# Reading a nanobody interface on a DUF5666 domain, one substitution at a time

The target was a DUF5666 domain-containing protein from Acetobacteraceae; DUF marks a protein family whose function has not been assigned. The binder was a nanobody, a single antibody domain that reaches its target mainly through three loops, CDR1 to CDR3.

Target: MNRRDNLALLPILAGLAATPAMAQRRGPHGGLLAGSAGHEVELVAETTNVRIYLIDHGRVAAPRAGDTARLAIQEGQANRTVNLAASGDAFVAALDTPIVAGARVVVSGRMPDGHTVQGRFVMP

Starting nanobody: QVQLVESGGGLVQAGGSLRLSCGASGTSFIILSMGWYRQASGKQRELVASITSNGDTYYADSVKGRFTISRDNAKNTVYLQMNSLKPEDTAVYYCKASVLEYGPLHSYWGQGTQVTVSS

A model of the two together, with the target as the first chain:
């Protein structure tokens, strides 16, 4: 009689439990992380501002000066777009109103090497 | 709100070690990541190392293998062990916490602690 001897049932349950509905990764700045291996985007949404970091093979890649990024935000029935300007190692913009929990957000931007990157998020 | 208190900075000779600590205090918050940033004179602030709530770590290339970030969840404290220090590590080091309060993510910063590495 050993609880670990019953772990044969846990691999089956763990396989079923390994598909949680809303698993979203976190990036080095505590924001939401999405994208493909080696080309990721991190969305950091604060009360009065939003930032997007480009992540190239696990490292922050500074955007090219003059580049922009875009946030497409769906809050219930409402839609809005936020354009972000390159500043230092991020794209940044002020927010007139915070992005609400449950909002669906699509981020698009351009790596310094010219490749586009997108990320899809559900705001927590 | 969250307050961050840093300690452990100072003057050290090249090749030496320092351990920075940063304690977070406050009410009702979830820390999603804590990390260390540094700003050398005349340069932009850069990420040095961060650790997420699930234990994932990130390091700048310039410190990988020399610096180790760790945390003590019982004390809400993050540490940066800095070994094999070089003069180019000289900077003000800032602790940052990224937290989820009611609503969006919030960033909190410490006041900074000076690290000076002499040759």
């Amino acid at each position: 009689m050993n609880r670990r001897d019953n772990l044969a049932l846990l691999p089956i349950l763990a396989g079923l439990a390994a598909t949680p509905a809303m698993a979203q990764r976190r990036g080095p700045h505590g924001g939401l992380l999405a994208g493909s291996a080696g080309h990721e985007v991190e969305l950091v949404a604060e009360t009065t501002n939003v930032r997007i970091y480009l992540i190239d093979h696990g490292r922050v890649a500074a955007p090219r000066a003059g580049d922009t990024a875009r946030l497409a935000i769906q809050e219930g029935q409402a839609n809005r777009t936020v354009n972000l300007a390159a500043s230092g190692d991020a794209f940044v913009a002020a927010l007139d109103t915070p992005i609400v929990a449950g909002a669906r957000v699509v981020v698009s931007g351009r790596m310094p090497d010219g490749h586009t990157v997108q990320g899809r998020f559900v705001m927590p | 709100q969250v307050q961050l208190v840093e300690s452990g900075g100072g003057l050290v000779q090249a090749g030496g070690s320092l351990r920075l600590s940063c304690g977070a205090s406050g009410t009702s918050f979830i820390i999603l990541s804590m990390g260390w940033y540094r700003q050398a004179s005349g340069k932009q602030r850069e990420l040095v190392a961060s650790i997420t709530s699930n234990g994932d770590t990130y390091y700048a290339d310039s410190v990988k293998g020399r610096f180790t970030i760790s945390r003590d969840n019982a004390k809400n404290t993050v540490y940066l062990q800095m070994n094999s220090l070089k003069p180019e590590d000289t900077a003000v080091y800032y602790c940052k916490a990224s937290v989820l309060e009611y609503g969006p993510l919030h960033s909190y910063w410490g006041q900074g602690t000076q690290v000076t590495v002499s040759s």

Residues are numbered sequentially along each chain as shown, not by an antibody scheme.

The site posed a mixed chemical problem. One part was a flexible-looking stretch of the target, R26 to G31, rich in glycine and proline. Such a stretch offers few large side chains to grip but plenty of exposed backbone to hydrogen-bond. Nearby lay the strand residues L33, V44 and A45, then E46 and T47, and a further loop, P98 to A101, close to P124. Charge was unevenly spread: R26 and R59 were positive, E46 negative.

The starting nanobody met this surface with all three CDRs and some framework residues. Its Y37 and L47 packed against the target's H29 and P28, and its D61 formed a salt bridge with the target's R59.

All structures and effects below were computed: each effect reflects how a structure prediction model scored the interface, and no experiment has confirmed any of them. The reference is the best design so far, and each step was compared with it.

## Step 1: K96R + S98R

Both positions are in the binder's CDR3. In the reference, K96 sat near the target's R51, a pairing of like charges, while the side chain of S98 hydrogen-bonded to the backbone of the target's H29. The step kept the positive charge at 96 and put a long, charged side chain in place of a small hydroxyl at 98.

Under K96R + S98R, affinity for the target was predicted to go down, so the reference stayed as it was. The model gave no reliable placement for either arginine. Losing the serine's hydrogen bond may have contributed, but the paired test cannot divide the blame.

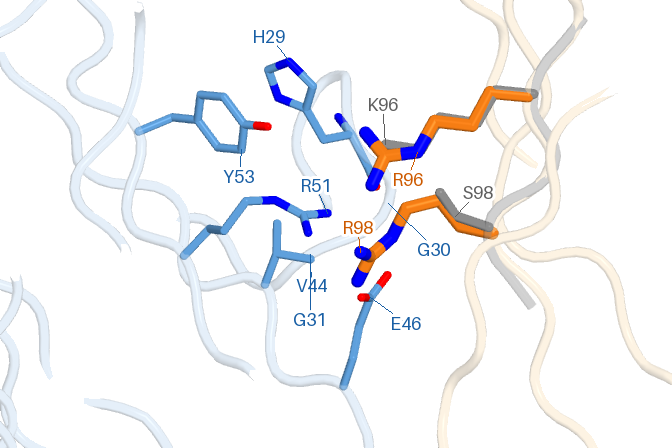
Close-up of K96R and S98R laid onto the earlier design's pose, with target residues H29, G30, E46 and R51 among those drawn; old side chains are gray, new ones orange and the target's residues blue. Throughout, dashed lines are the polar contacts of just the one model drawn; the text follows the consensus of the predictions, so the two can differ.

## Step 2: T52N

T52 is in CDR2, where it made only slight contact with the target's G27. Asparagine is also polar and uncharged, but it swaps the threonine's hydroxyl and methyl for an amide.

If T52N were tested, it would be expected to come out behind the reference, which was therefore kept. No dependable contacts were modelled for N52, and the faint contact made by T52 does not explain the loss.

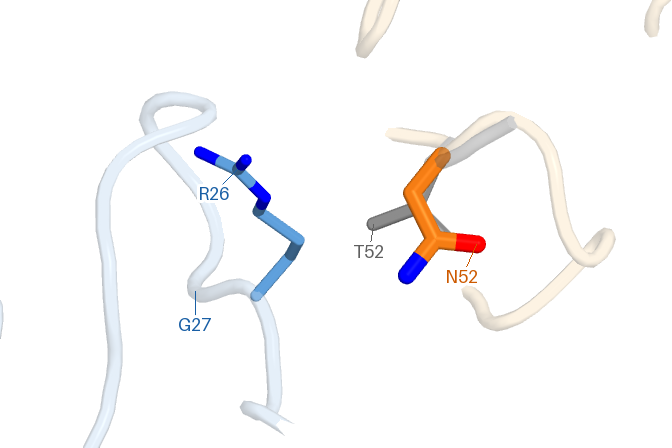
Close-up of T52N laid onto the earlier design's pose, with target residues R26 and G27.

## Step 3: Y58K

Y58, also in CDR2, did two jobs in the reference. Its side chain hydrogen-bonded to the backbone of the target's R26, and it packed against G27 and P28. Lysine offers a long, flexible, positively charged chain instead of an aromatic ring.

For the Y58K variant, the predicted binding affinity declined, and Y58 was retained. The model could not settle on contacts for K58. A likely reason is that lysine lost the aromatic surface while bringing a positive charge towards the target's R26.

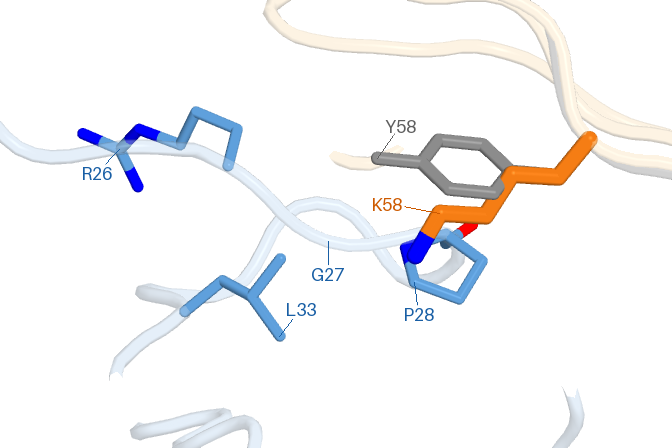
Close-up of Y58K laid onto the earlier design's pose, with target residues R26, G27, P28 and L33.

## Step 4: Y58P + L105F

This step returned to Y58 and added L105 in CDR3. L105 packed against the target's G30, and its backbone paired with the backbone of A45 through a hydrogen bond. Proline removed the tyrosine's ring and hydroxyl; phenylalanine kept position 105 hydrophobic but made it larger and aromatic.

For the binder in complex with the target, Y58P + L105F was predicted to be an affinity-reducing change, and neither substitution was carried forward. The new contacts were not resolved with any confidence. Loss of the tyrosine's hydrogen bond and ring could account for some of the drop, but the effect of L105F remained hidden behind it.

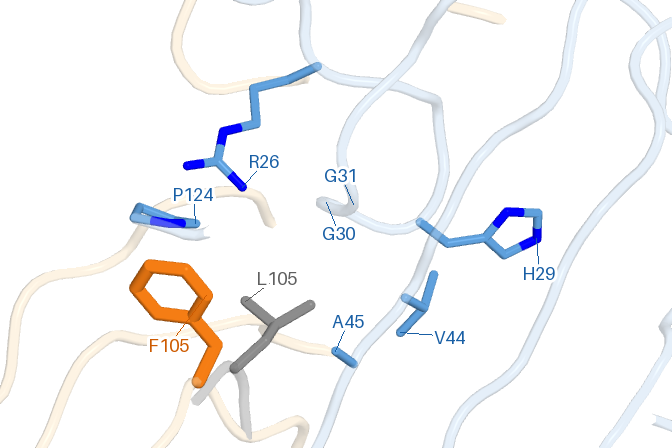
Close-up of L105F laid onto the earlier design's pose, with target residues G30, V44, A45 and P124 among those drawn.

## Step 5: S50R + Y58F

S50, in CDR2, packed against the target's P28, and its side chain hydrogen-bonded to that residue's backbone. Here it became a large, charged arginine. At the same time, Y58F kept the aromatic ring but removed the hydroxyl.

Under S50R + Y58F, affinity for the target was predicted to go down; the reference again held. Neither new side chain had a trustworthy placement. Both substitutions gave up a hydroxyl that had been hydrogen-bonding to target backbone, which may be the common fault, though neither was tested alone.

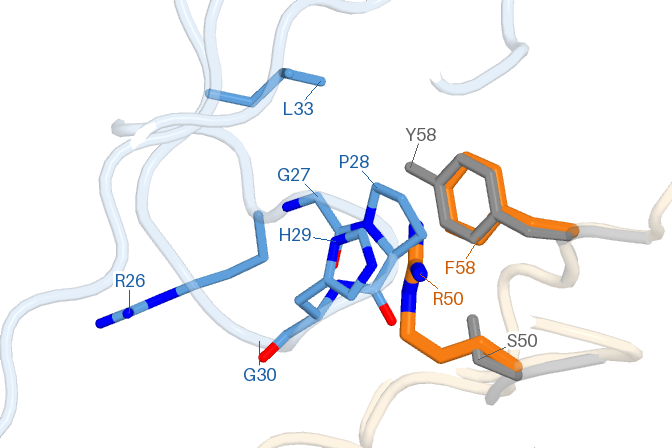
Close-up of S50R and Y58F laid onto the earlier design's pose, with target residues R26, G27, P28 and H29 among those drawn.

## Step 6: P104G + S107G

These CDR3 residues both faced the target's E46. P104 packed against E46 and T47, while S107 hydrogen-bonded to E46. Glycine at both positions removed both side chains.

If P104G + S107G were tested, it should come out behind the reference, according to the prediction, so P104 and S107 stayed. The variant's contacts could not be assigned reliably. The simplest inference is that glycine had nothing with which to replace the lost packing or the side-chain hydrogen bond, but the two losses were not separated.

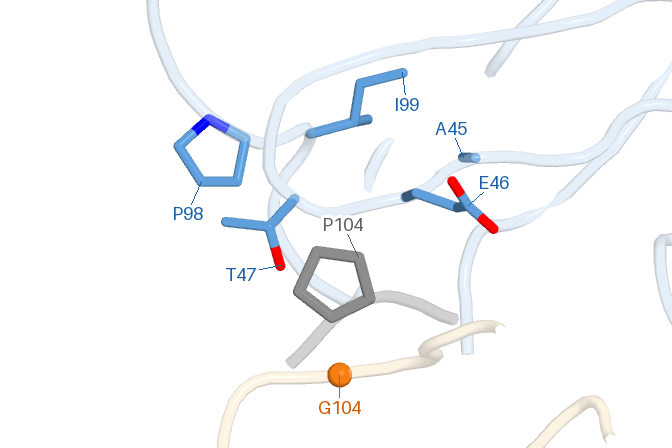
Close-up of P104G laid onto the earlier design's pose, with target residues A45, E46, T47, P98 and I99.

## Step 7: L105R

L105 was now changed alone. It still packed against the target's G30 and shared a backbone hydrogen bond with A45. Arginine replaced its compact, greasy side chain with a long, charged one.

For the L105R variant, the predicted binding affinity declined, and leucine was kept. No firm contacts emerged for R105. A charged group was probably a poor substitute for a hydrophobic one beside G30 and A45.

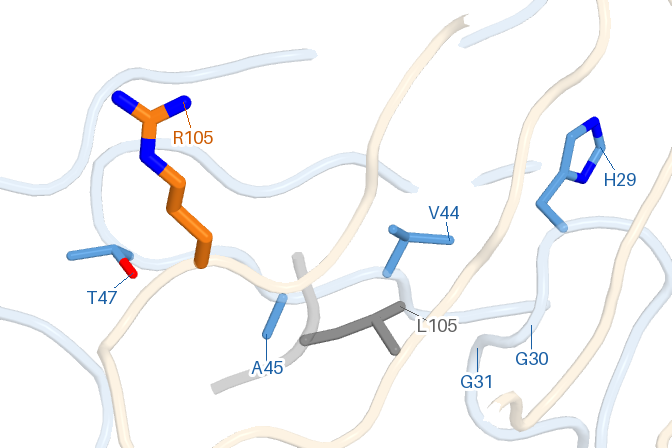
Close-up of L105R laid onto the earlier design's pose, with target residues G30, V44, A45 and T47 among those drawn.

## Step 8: L32K

L32 is in CDR1, where it packed against the target's R26. Lysine is of similar reach but carries a positive charge, and R26 is positive too.

For the binder in complex with the target, L32K was predicted to be an affinity-enhancing change. It was carried forward, making K32 part of the new reference. K32 still packed against R26, now with like charges close together. The lysine's carbon chain may have preserved the packing, but the contacts do not explain why the variant did better.

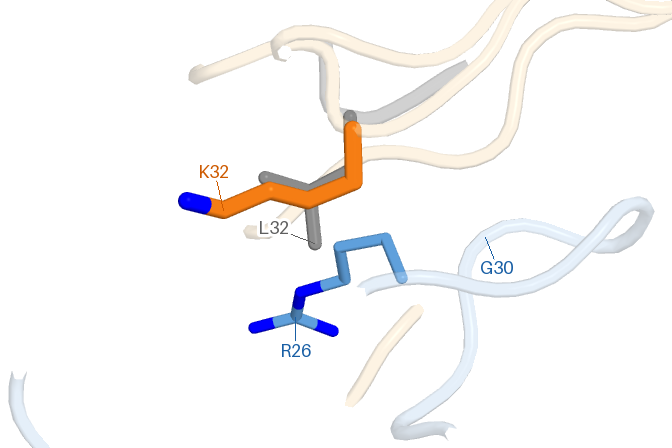
Close-up of L32K, with target residues R26 and G30.

## Step 9: S98G

S98 returned, this time alone. Its side chain was hydrogen-bonded to the backbone of the target's H29. Glycine is smaller still and has no side chain to do this.

Under S98G, affinity for the target was predicted to go down, and by a wide margin, so serine remained. The model offered no settled arrangement for G98. Loss of the hydroxyl is the plain suspect, and glycine may also have loosened the loop.

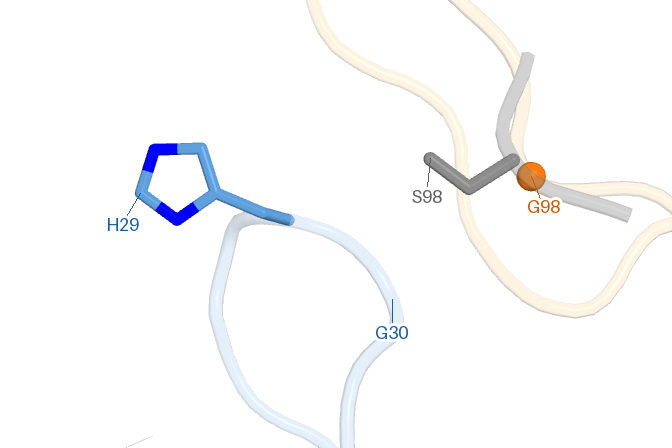
Close-up of S98G laid onto the earlier design's pose, with target residues H29 and G30.

## Step 10: L100Q + P104V

Both substitutions were in CDR3. L100 only grazed the target's R26, and P104 packed against E46 and T47. Glutamine brought a polar amide near the arginine, while valine kept position 104 small and hydrophobic.

If L100Q + P104V were tested, it would be expected to come out well ahead of the reference. Both substitutions were carried forward. Q100 now hydrogen-bonded to R26 and packed against R26 and P124, while V104 kept the contacts of the old proline.

The whole pose also shifted. The backbone of G103 gained a hydrogen bond with the backbone of P124, while S33 and S98 lost their hydrogen bonds to the target's backbone, and D61 lost its packing on R59. The new polar contact with R26 is an attractive explanation, but neither substitution was isolated.

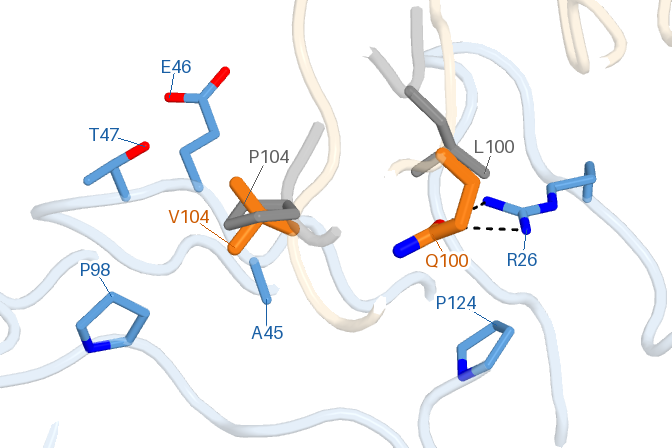
Close-up of L100Q and P104V, with target residues R26, E46, T47 and P124 among those drawn.

## Step 11: Y58I

In the new reference, Y58 still hydrogen-bonded to the backbone of R26 and packed against G27 and P28. Isoleucine kept some hydrophobic bulk but had neither ring nor hydroxyl.

For the Y58I variant, the predicted binding affinity declined sharply, and tyrosine was kept. I58 had no contacts that could be read with confidence. Greasy bulk alone was apparently not enough here.

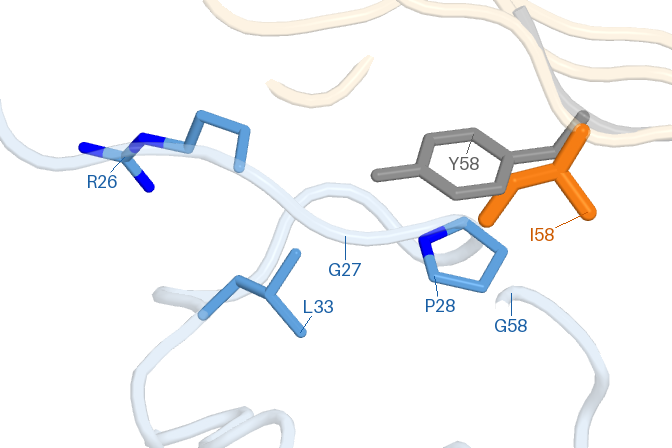
Close-up of Y58I laid onto the earlier design's pose, with target residues R26, G27, P28 and L33 among those drawn.

## Step 12: S33I

S33, in CDR1, made only slight contact with the target's G30 after the shift in pose. Isoleucine replaced this small polar residue with a bulkier hydrophobic one.

For the binder in complex with the target, S33I was predicted to be a strongly affinity-reducing change, and S33 stayed. The model did not commit to a position for I33. Added bulk may have been hard to fit, but so slight a starting contact does not explain so large a loss.

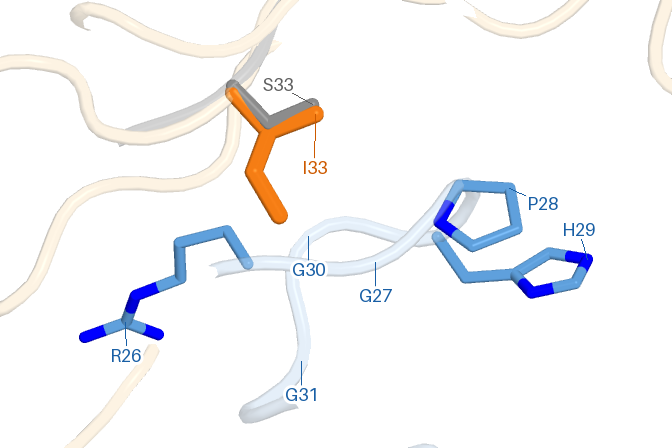
Close-up of S33I laid onto the earlier design's pose, with target residues P28, H29, G30 and G31 among those drawn.

## Step 13: I30T + Y102R

I30, in CDR1, had no steady contact with the target. Y102, in CDR3, lightly touched A101 and P124. The step made the first position polar and the second positively charged.

Under I30T + Y102R, affinity for the target was predicted to go up, and both substitutions joined the reference. T30 still had no steady contact, and R102 only skimmed I99, A101 and P124. Elsewhere, the binder's D61 regained its packing on the target's R59. These small changes do not fully explain the gain, nor do they show which substitution mattered.

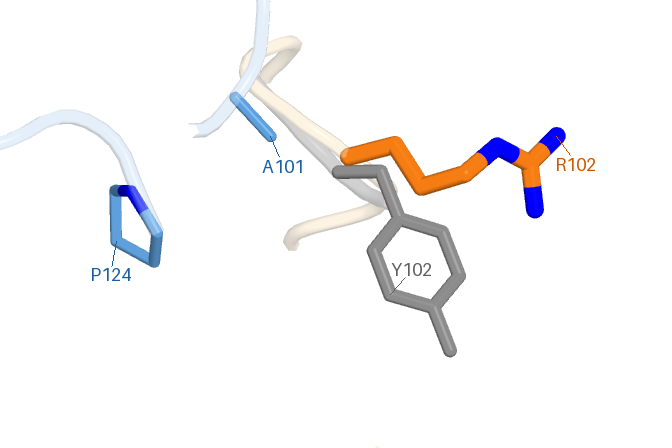
Close-up of Y102R, with target residues A101 and P124.

## Step 14: Y58N + R102F

Y58 still held its place against R26, G27 and P28, and the newly introduced R102 had its light contacts with I99, A101 and P124. Asparagine kept polarity at 58 without the ring; phenylalanine made 102 aromatic again, but without a hydroxyl.

If Y58N + R102F were tested, it should come out far behind the reference, by the model's estimate. Both positions therefore stayed unchanged. Neither new residue was placed convincingly. Losing the tyrosine's ring is a reasonable suspect, although R102F may have added to the damage.

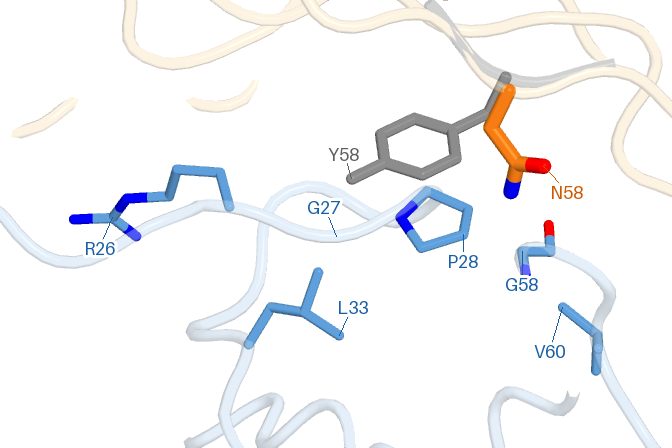
Close-up of Y58N laid onto the earlier design's pose, with target residues R26, G27, P28 and L33 among those drawn.

## Step 15: L105N

L105 still packed against G30 and kept its backbone hydrogen bond with A45. Asparagine is similar in size to leucine but polar.

For the L105N variant, the predicted binding affinity declined steeply, and L105 was retained. The side chain of N105 did hydrogen-bond to the backbone of G30, and the backbone link to A45 survived. However, the leucine's packing on G30 was gone, Q100 no longer packed against R26, and K32 again sat with its like charge close to R26. The new hydrogen bond apparently did not repay the lost hydrophobic contact.

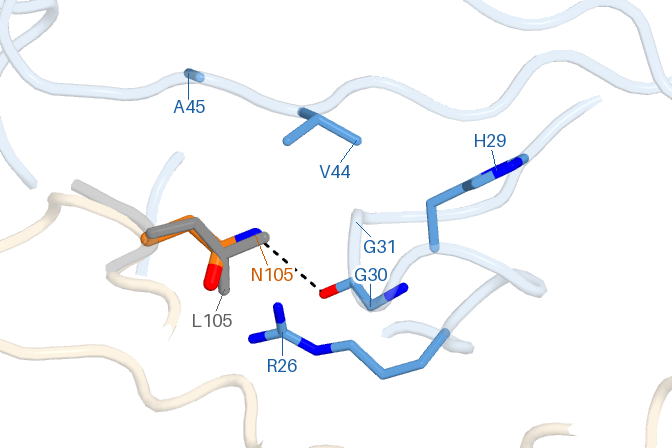
Close-up of L105N, with target residues G30, G31, V44 and A45 among those drawn.

## The final design

The best design overall was the reference from step 13. It carried I30T, L32K, L100Q, Y102R and P104V, and was predicted to bind far better than the starting nanobody.

Final nanobody: QVQLVESGGGLVQAGGSLRLSCGASGTSFTIKSMGWYRQASGKQRELVASITSNGDTYYADSVKGRFTISRDNAKNTVYLQMNSLKPEDTAVYYCKASVQERGVLHSYWGQGTQVTVSS

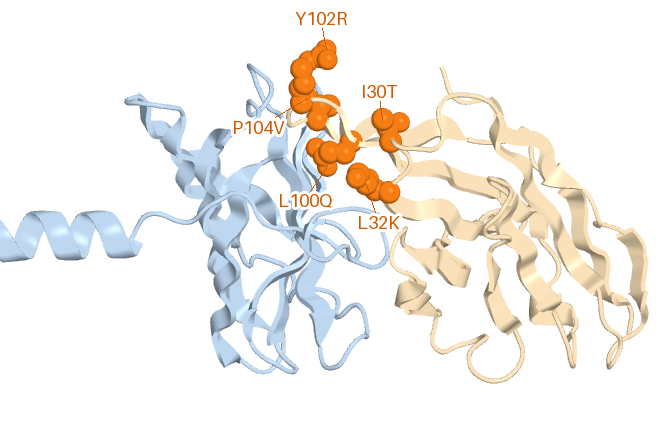
The whole final complex, with the target in pale blue, the binder in pale orange and the side chains that differ from the start shown as orange spheres.

## What this target wants from a binder

The predictions favor a tyrosine at binder position 58, set against the target's R26, G27 and P28. Lysine and isoleucine each lost ground alone, and proline, phenylalanine and asparagine did so in pairs. The pattern suggests that ring and hydroxyl both matter, though the paired tests leave the hydroxyl's share less certain.

Position 105 favors leucine: a hydrophobic side chain against G30, with the backbone tied to A45. Arginine and asparagine both fell short alone, so charge and polarity are best avoided there. Phenylalanine was tested only alongside Y58P, so larger hydrophobic residues remain an open question.

Near the target's R26, the predictions favor lysine at 32, despite the like charge. Glutamine at 100 looks promising for its hydrogen bond to R26, and valine at 104 for its packing against E46 and T47, but their gain was shared. Stripping 104 and 107 to glycine together was unfavorable.

Small polar residues are favored at 33, 50, 52 and 98, with varying certainty. S33I, T52N and S98G failed alone, while S50R was tested only in a pair. The S98 lesson also belongs to the earlier pose: in the final model, the side chain of K96, not S98, hydrogen-bonded to the backbone of H29. Threonine at 30 and arginine at 102 were favored together, without a clear contact to explain why.

Finally, the model keeps D61 in a salt bridge with R59, and Y37 and L47 packed around H29 and P28. None of these three was varied, so they are sensible to preserve but unproven as requirements. Overall, the predictions favor hydrogen bonds to the exposed loop backbone, compact hydrophobic packing beside it, and caution about bulk or charge where a small or greasy residue already fits.